Side-chain replacements in a minibinder for an autophagy-related protein

The starting design is a helical, 81-residue minibinder that lays its third helix and the following loop across its target, an autophagy-related protein.

Target sequence: MAKSSFKIQHPLEKRQAESTRIREKYPDRIPVVVEKADRSDVPDIDKKKYLVPADLNVGQFVYVVRKRIKLSAEKAIFIFVENILPPSASLMSKIYEEHKDEDGFLYVTYSGENTFGSSEFH

Starting binder: GAEEIEKIVERLAEEFVEALEAGDEEGAEAVIEEAEEEAKKIKKKIKNEEELKAYFKLIVFLVLAMDFDGKPAISYKYFNQ

This is the structural model for those sequences.
């Protein structure tokens, strides 16, 4: 049972206040938290919070994550939302509406493996 | 076409890095605002897959160039050089 380190470090009330403020100021963007899956051997990401334009799809967001972690072109990376590998063509804004947390953020996990949680306990 | 969109993205990225290197926060913010305006104009005129790919580069720039609080992301210059 793994929890987001962002959620551990930041109380719910502050996360809700932050997401609400950002959604009001930037209504055409969605707030996303990106974290590495436990035990994945890909590099850590240096920035966890993103303002994602509504028109970005999953495949394009994977490219953003690759750039932030400086992953070489031959290495694979996968992103997961609630342990599900979303289709590359899906819009991030659609995923946000379907999967956003109670705090108003969308949580995204990246891994070098396409089977999220295969090494995690049930 | 697609080449025109890519040249716009390249110019905006160069101007953004130049502003960051100069410590010109207002200049960096202006580039982000211009990029947002260009994205809206380009989106209305996308006719083919190559233009869509070029538009994507602009949207990726917007994600990378802005910190969560909406401020110019100083880190942009360190991984796009």
């Amino acid at each position: 049972m793994a929890k987001s380190s962002f959620k551990i470090q930041h109380p719910l009330e502050k996360r809700q206040a932050e997401s609400t403020r950002i959604r009001e100021k930037y209504p055409d963007r969605i707030p996303v938290v990106v974290e590495k899956a436990d035990r994945s051997d890909v590099p850590d990401i240096d920035k966890k919070k993103y303002l994602v334009p509504a028109d970005l799809n999953v495949g394009q967001f994977v490219y953003v994550v690759r750039k932030r972690i400086k992953l070489s072109a031959e290495k694979a990376i996968f992103i997961f939302v609630e342990n599900i590998l979303p289709p590359s063509a899906s819009l991030m804004s659609k995923i946000y509406e379907e999967h956003k947390d109670e705090d108003g953020f969308l949580y995204v996990t990246y891994s070098g493996e396409n089977t999220f949680g295969s090494s995690e306990f049930h | 076409g697609a080449e025109e969109i890519e040249k716009i993205v390249e110019r905006l990225a160069e101007e953004f890095v130049e502003a960051l290197e100069a410590g010109d926060e207002e200049g960096a913010e202006a580039v982000i605002e211009e990029a947002e305006e260009e994205a809206k104009k380009i989106k209305k005129k996308i006719k083919n897959e190559e233009e869509l790919k070029a538009y994507f580069k602009l949207i990726v720039f917007l994600v990378l160039a802005m910190d969560f609080d909406g401020k110019p992301a100083i880190s942009y210059k360190y991984f796009n050089q």

On that helix, Ile59, Val60 and Val63 cover the target's Pro53, Leu56, Tyr63 and Val64. From the second helix, Glu36 and Lys43 form salt bridges with target Arg29 and Asp55, respectively. Every structure and effect on binding described here comes from computation rather than experiment.

Would methionine in place of Leu62, whose backbone hydrogen-bonds to target Arg29, and histidine in place of Asp69, near the like charge of target Glu18, strengthen the binder's grip? No, the predicted grip weakens. The mutant cannot be placed reliably on the target, so contacts offer no explanation.

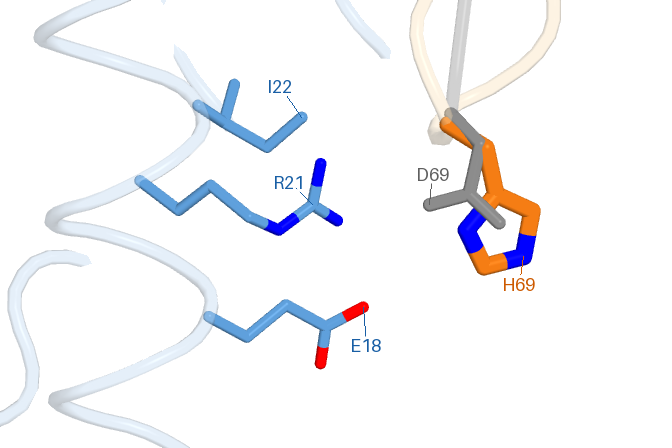
Histidine (orange) in place of Asp69 (gray), with target Glu18, Arg21 and Ile22 (blue). Each close-up shows one of several predicted models, with close polar atoms joined by dashes; the text follows the consensus of the predictions, so the two can differ.

Is the mutant with isoleucine in place of Val60, which rests against target Tyr63 and Val64, predicted to bind more strongly? No, it appears comparable. Isoleucine keeps only the Tyr63 contact, so its extra carbon seems to add nothing useful.

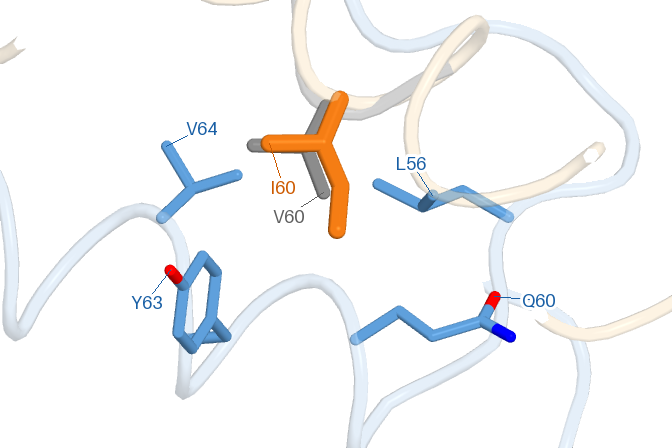
Isoleucine in place of Val60, with target Tyr63 and Val64.

How is the bound state affected by methionine in place of Gly70, a loop residue that grazes target Tyr26 and Leu51? It is predicted to be destabilised. No dependable structure emerges, though the loop may need glycine's flexibility or small size.

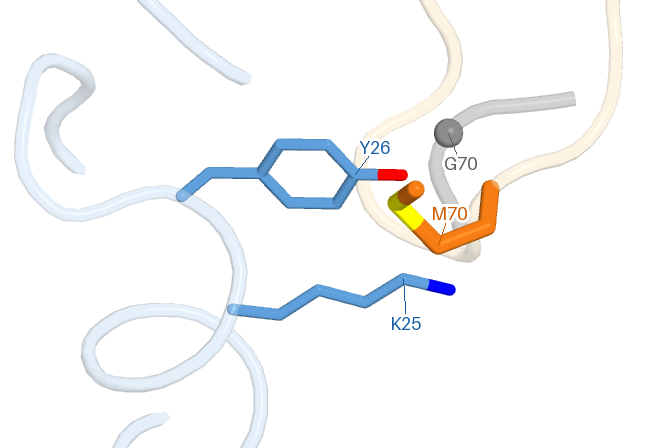
Methionine in place of Gly70, overlaid on the earlier pose beside target Lys25 and Tyr26.

Would tyrosine in place of Ile59, which sits against target Pro53 and Leu56, and tryptophan in place of Gly70, beside target Tyr26, tighten the grip? No, the computed grip loosens. Either large ring could crowd the interface, but the mutant's position is too uncertain to tell.

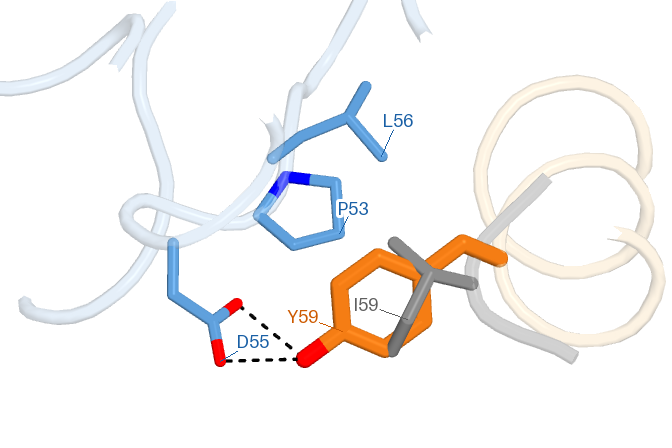
Tyrosine in place of Ile59, with target Pro53, Asp55 and Leu56.

The binder's Phe68 nestles in a pocket that includes target Ile22, Pro31, Leu51 and Phe105, while its terminal Gln81 has no steady partner. Is stronger binding predicted with glycine in place of Phe68 and tyrosine in place of Gln81? Yes, binding appears stronger, and this becomes the best design so far. Gly68 only skims the pocket, and Tyr81 brushes target Lys67. In the loop, Met66 gains packing against target Leu51, Asp69 a salt bridge to target Lys49, and Gly70 a backbone hydrogen bond to target Tyr26, while binder Val60, Leu64 and Asp67 each lose a contact. The loop may settle more comfortably, though neither replacement is tested alone.

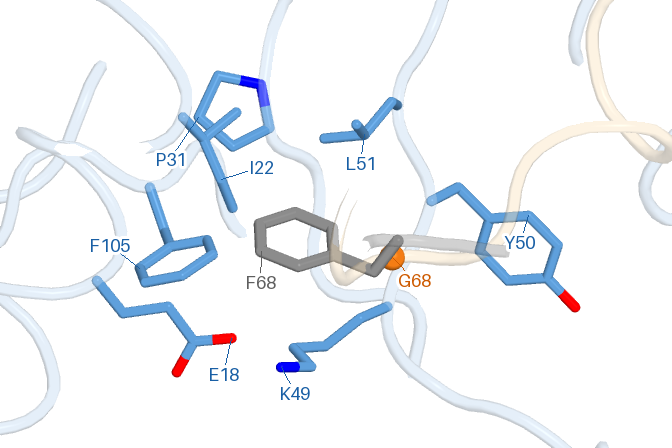
Glycine in place of Phe68, with target Ile22, Pro31, Leu51 and Phe105.

What happens to the bound state with tyrosine in place of both Leu64, lightly touching target Tyr50, Val64 and Arg68, and Gly68, at the pocket's edge? It is greatly destabilised in the prediction. Added bulk is a plausible cause, but there is no trustworthy structure to confirm it.

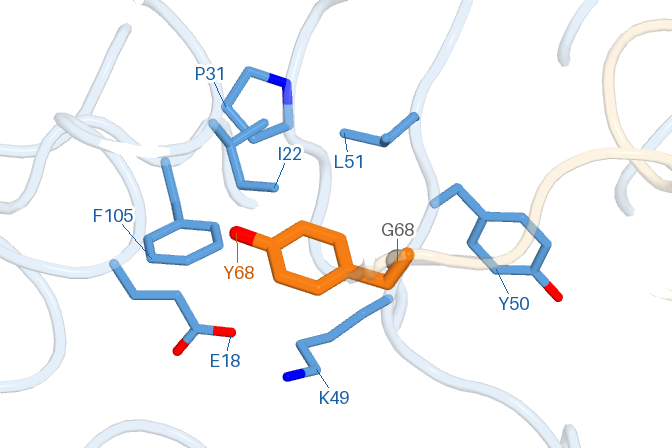
Tyrosine in place of Gly68, with target Ile22, Leu51 and Phe105.

Would tyrosine in place of Ile32, on the second helix just reaching target Arg29, and leucine in place of Tyr81, brushing target Lys67, strengthen the grip? No, the modelled grip is far weaker. The binder's placement becomes uncertain, and such faint original contacts do not explain the loss.

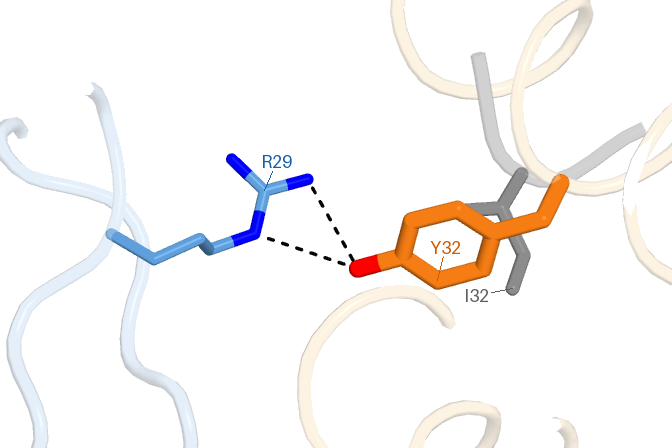
Tyrosine in place of Ile32, with target Arg29.

Is the mutant with leucine in place of Ile59, now resting on target Leu56, predicted to bind more strongly? Yes, it appears to bind far more strongly, and the replacement is kept. Leu59 lies against both Asp55 and Leu56 of the target, and binder Ser75 regains a hydrogen bond to target Arg68 that the starting design had. Leucine matches isoleucine in size but branches farther from the backbone, which probably suits both the helix and this surface.

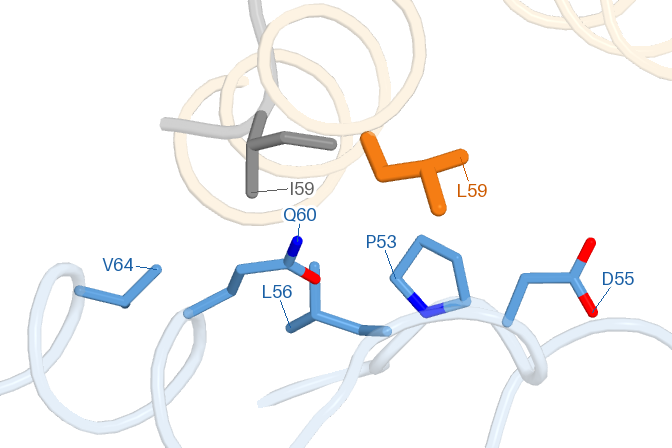
Leucine in place of Ile59, with target Pro53, Asp55 and Leu56.

How would you characterise the impact of serine in place of Phe56, which leans on target Gln60, and aspartate in place of Ala73, a loop residue with no lasting contact? The modelled bound state is stabilised, and both replacements join the best design so far. Ser56 hydrogen-bonds to target Gln60, and Asp73 forms salt bridges with target Lys47 and Arg68. Each gives polar target residues a complementary partner, so either or both may account for the gain.

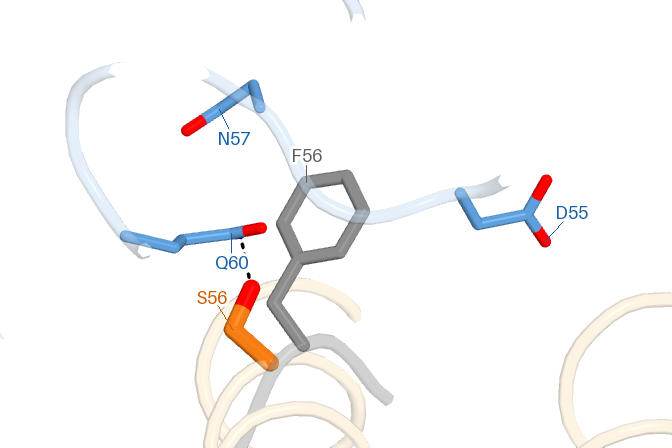
Serine in place of Phe56, with target Asp55, Asn57 and Gln60.

Would tyrosine in place of Leu62, which meets target Pro53 and bonds through its backbone to target Arg29, improve the grip? No, the predicted grip weakens sharply. Tyr62 presses against both residues and hydrogen-bonds to the arginine, but binder Glu36 loses its salt bridge there. The ring may disturb a charge pair worth more than the added contact.

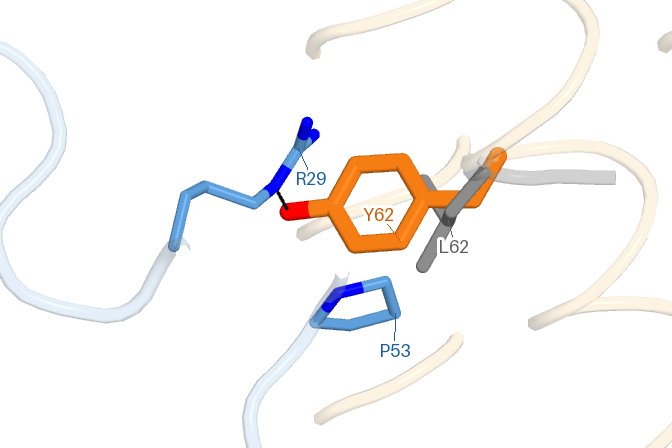
Tyrosine in place of Leu62, with target Arg29 and Pro53.

Is stronger binding expected with alanine in place of both Val60, against target Tyr63, and Ser75, hydrogen-bonded from the fourth helix to target Arg68? No, predicted binding is weaker. Ala60 still reaches the tyrosine, but Ala75 has no hydroxyl and hardly meets the arginine. The lost hydrogen bond is a likely cause, although the smaller side chain at 60 could contribute.

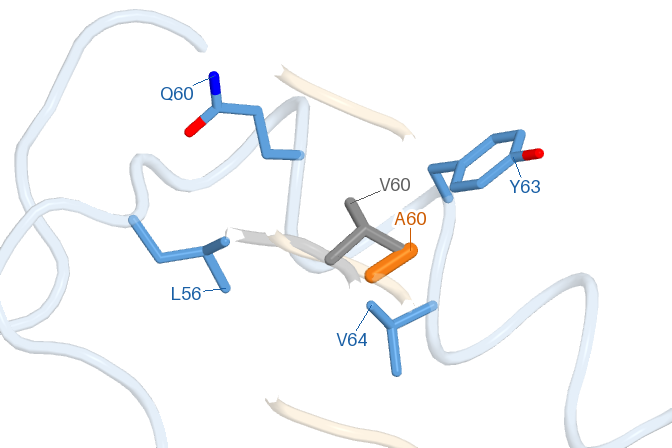
Alanine in place of Val60, with target Tyr63 and Val64.

How does the bound state respond to glutamate in place of Lys53, on the third helix with no steady partner, and tyrosine in place of Phe79, which lies along target Arg68 and Lys70? It is predicted to be essentially unaltered, and neither is kept. Glu53 stays unengaged, while Tyr79 preserves the packing and adds a hydrogen bond to target Asp46. That bond may merely substitute for one with water.

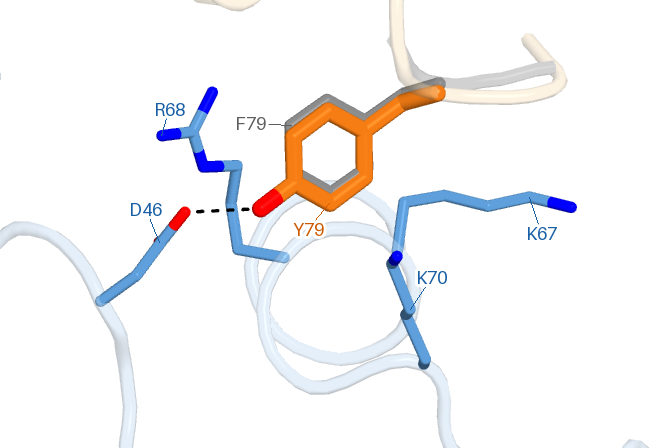
Tyrosine in place of Phe79, with target Asp46, Arg68 and Lys70.

Would isoleucine in place of both Met66, tucked against target Tyr26, Arg29 and Leu51, and Tyr81, now resting on target Lys67, strengthen the grip? No, the computed grip is much weaker. Ile66 trades that packing for a backbone hydrogen bond to target Lys47, and Ile81 makes only glancing contact. Binder Leu62 loses its bond to target Arg29, although Leu59 picks up target Pro53. Isoleucine probably lacks the reach needed at one or both positions.

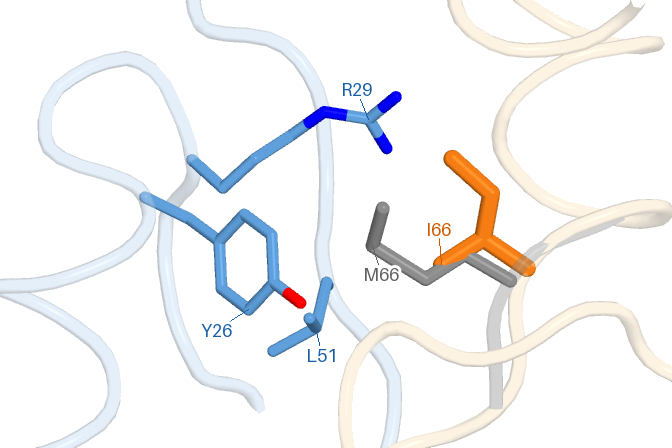
Isoleucine in place of Met66, with target Tyr26, Arg29 and Leu51.

Is stronger binding predicted with tyrosine in place of Leu62, beside target Arg29 and Pro53, and glutamine in place of Asp73, paired with target Lys47 and Arg68? No, it appears far weaker. Neutral Gln73 gives up both salt bridges, binder Phe79 leaves target Arg68, and binder Glu36 nears the like charge of target Asp28. Tyr62 again presses on target Arg29, and since it causes a large loss alone, glutamine's share is unclear.

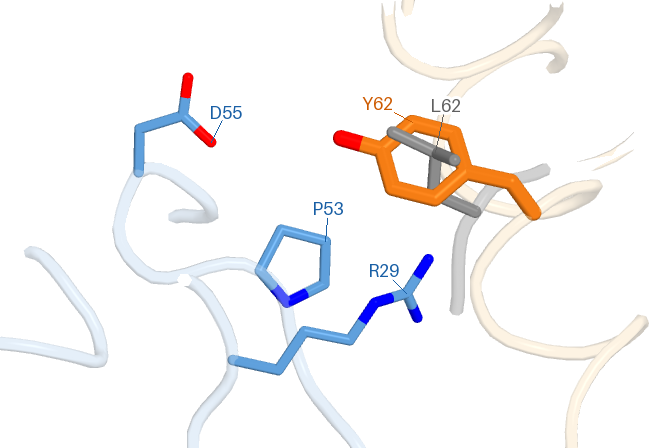
Tyrosine in place of Leu62, with target Arg29, Pro53 and Asp55.

How would you characterise the impact of tryptophan in place of Gly70, whose backbone now bonds to target Tyr26? The computed bound state is destabilised. Trp70 enters the pocket around target Ile22, Leu51 and Phe105 and hydrogen-bonds to target Glu18. However, binder Met66 leaves target Arg29, and Asp69 loses its salt bridge to target Lys49. Filling the pocket seems to cost the loop more than it returns.

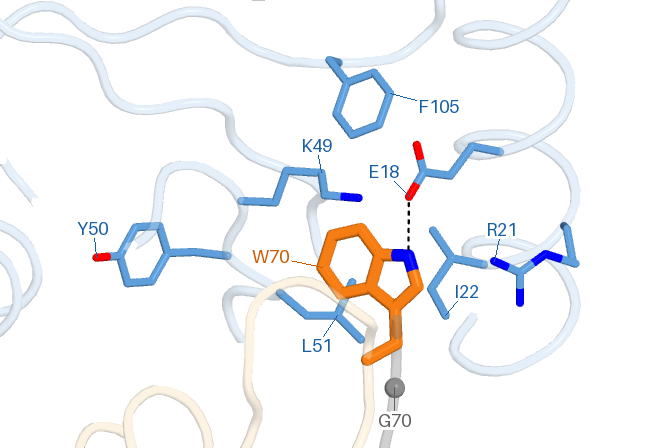
Tryptophan in place of Gly70, with target Glu18, Ile22, Leu51 and Phe105.

Would isoleucine in place of Leu64, grazing target Val64, and alanine in place of Asp67, grazing target Lys47 and Leu51, tighten the grip? No, predicted binding stays roughly where it was, and neither is kept. Ile64 sits more firmly on the valine, and Ala67 remains peripheral. Binder Asp69 loses both its attraction to target Lys49 and its repulsion from target Glu18, so the changes may cancel.

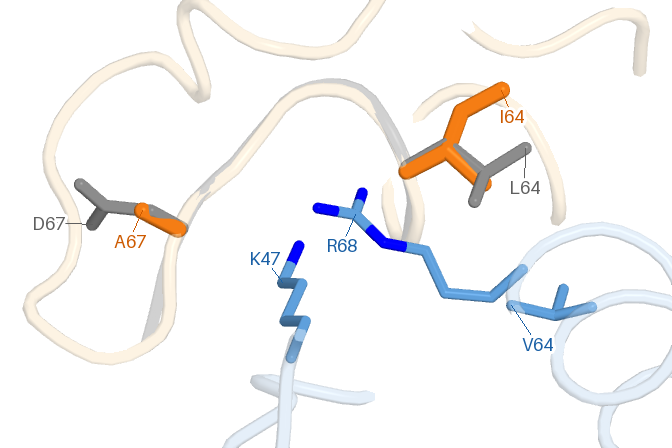
Isoleucine in place of Leu64 and alanine in place of Asp67, with target Lys47, Val64 and Arg68.

Is stronger binding expected with glutamine in place of Leu59, against target Asp55 and Leu56, and glutamate in place of Val63, among target Pro53, Leu56 and Val64? No, predicted binding is far weaker. Both positions keep their neighbours, and Glu63 gains a salt bridge to target Arg68, which loses its bond to binder Ser75. Stripping water from polar groups to seat them on this hydrophobic patch is probably costly.

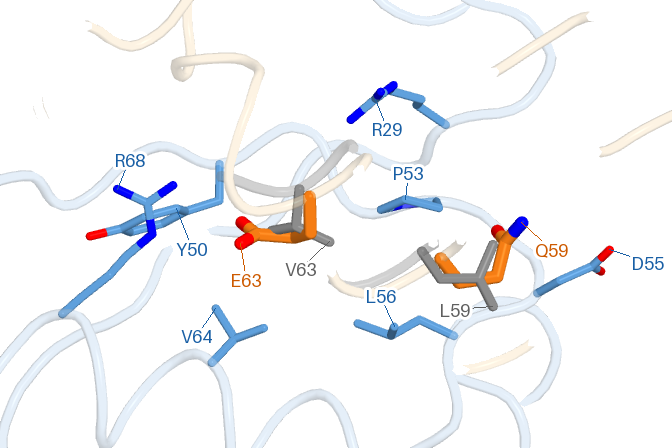
Glutamine in place of Leu59 and glutamate in place of Val63, with target Pro53, Leu56, Val64 and Arg68.

What happens to the bound state with histidine in place of Leu62, next to target Arg29 and Pro53, and threonine in place of Phe79, along target Arg68 and Lys70? It is predicted to be strongly destabilised. His62 contacts target Arg29 much as tyrosine does, while Thr79 has no steady partner. A ring gained at 62 and a ring lost at 79 may both hurt.

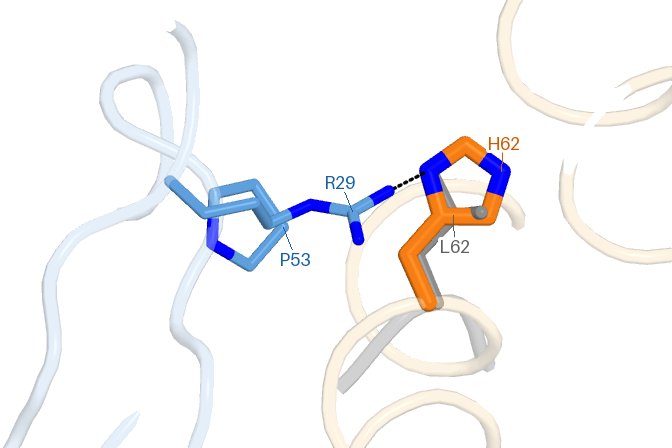
Histidine in place of Leu62, with target Arg29 and Pro53.

Would tryptophan in place of Gly68, which skims target residues including Ile22, Lys49 and Leu51, strengthen the grip? No, the modelled grip weakens. Trp68 fills the pocket and hydrogen-bonds to target Glu18. Despite new backbone bonds elsewhere, binder Met66 and Gly70 lose their hold on target Tyr26, and Asp69 parts from target Lys49. As with phenylalanine here, a large ring seems to work against the loop's other contacts.

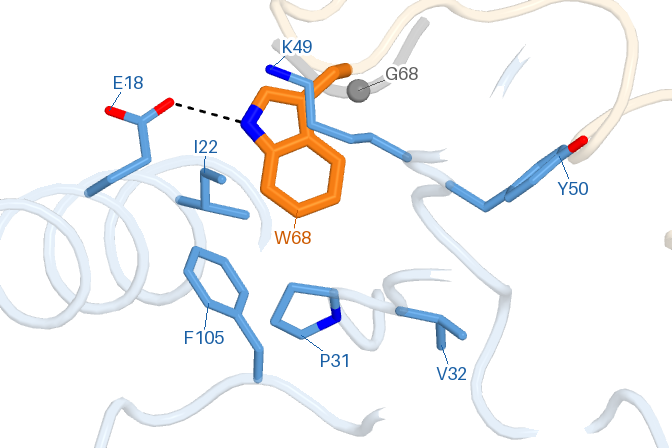
Tryptophan in place of Gly68, with target Glu18, Ile22, Pro31 and Phe105.

The best design overall is the mutant that adds Ser56 and Asp73 to Leu59, Gly68 and Tyr81. Its interface is modelled with confidence, and it is predicted to bind far more strongly than the starting design.

Final binder: GAEEIEKIVERLAEEFVEALEAGDEEGAEAVIEEAEEEAKKIKKKIKNEEELKAYSKLLVFLVLAMDGDGKPDISYKYFNY

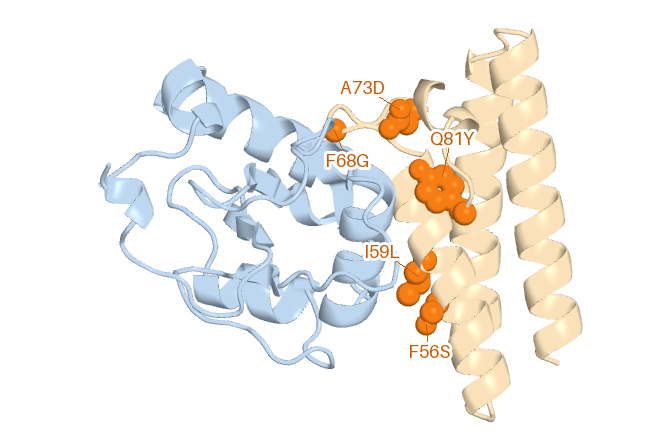
The final complex, with the target pale blue, the binder pale orange and side chains that differ from the start as orange spheres.

For this target, the predictions favor medium-sized aliphatic side chains over its Pro53, Leu56, Tyr63 and Val64: leucine at binder positions 59 and 62, valine at 63, and valine or isoleucine at 60. Leu59 brings the clearest single gain. Around that patch they favor complementary polar pairs, with binder Glu36 facing target Arg29, Lys43 and Tyr55 facing target Asp55, Ser56 facing target Gln60, Asp73 facing target Lys47 and Arg68, and Ser75 sharing that arginine. Aromatic rings at binder positions 79 and 81 lie along the target's Lys67, Arg68 and Lys70, and the loop fares best with a long, flexible Met66 and glycines at 68 and 70, though the evidence for 66, 79 and 81 comes from paired replacements. The predictions argue against rings at 62, polar groups at 59 and 63 together, and bulky side chains at 68 or 70, even when these fill the target's pocket.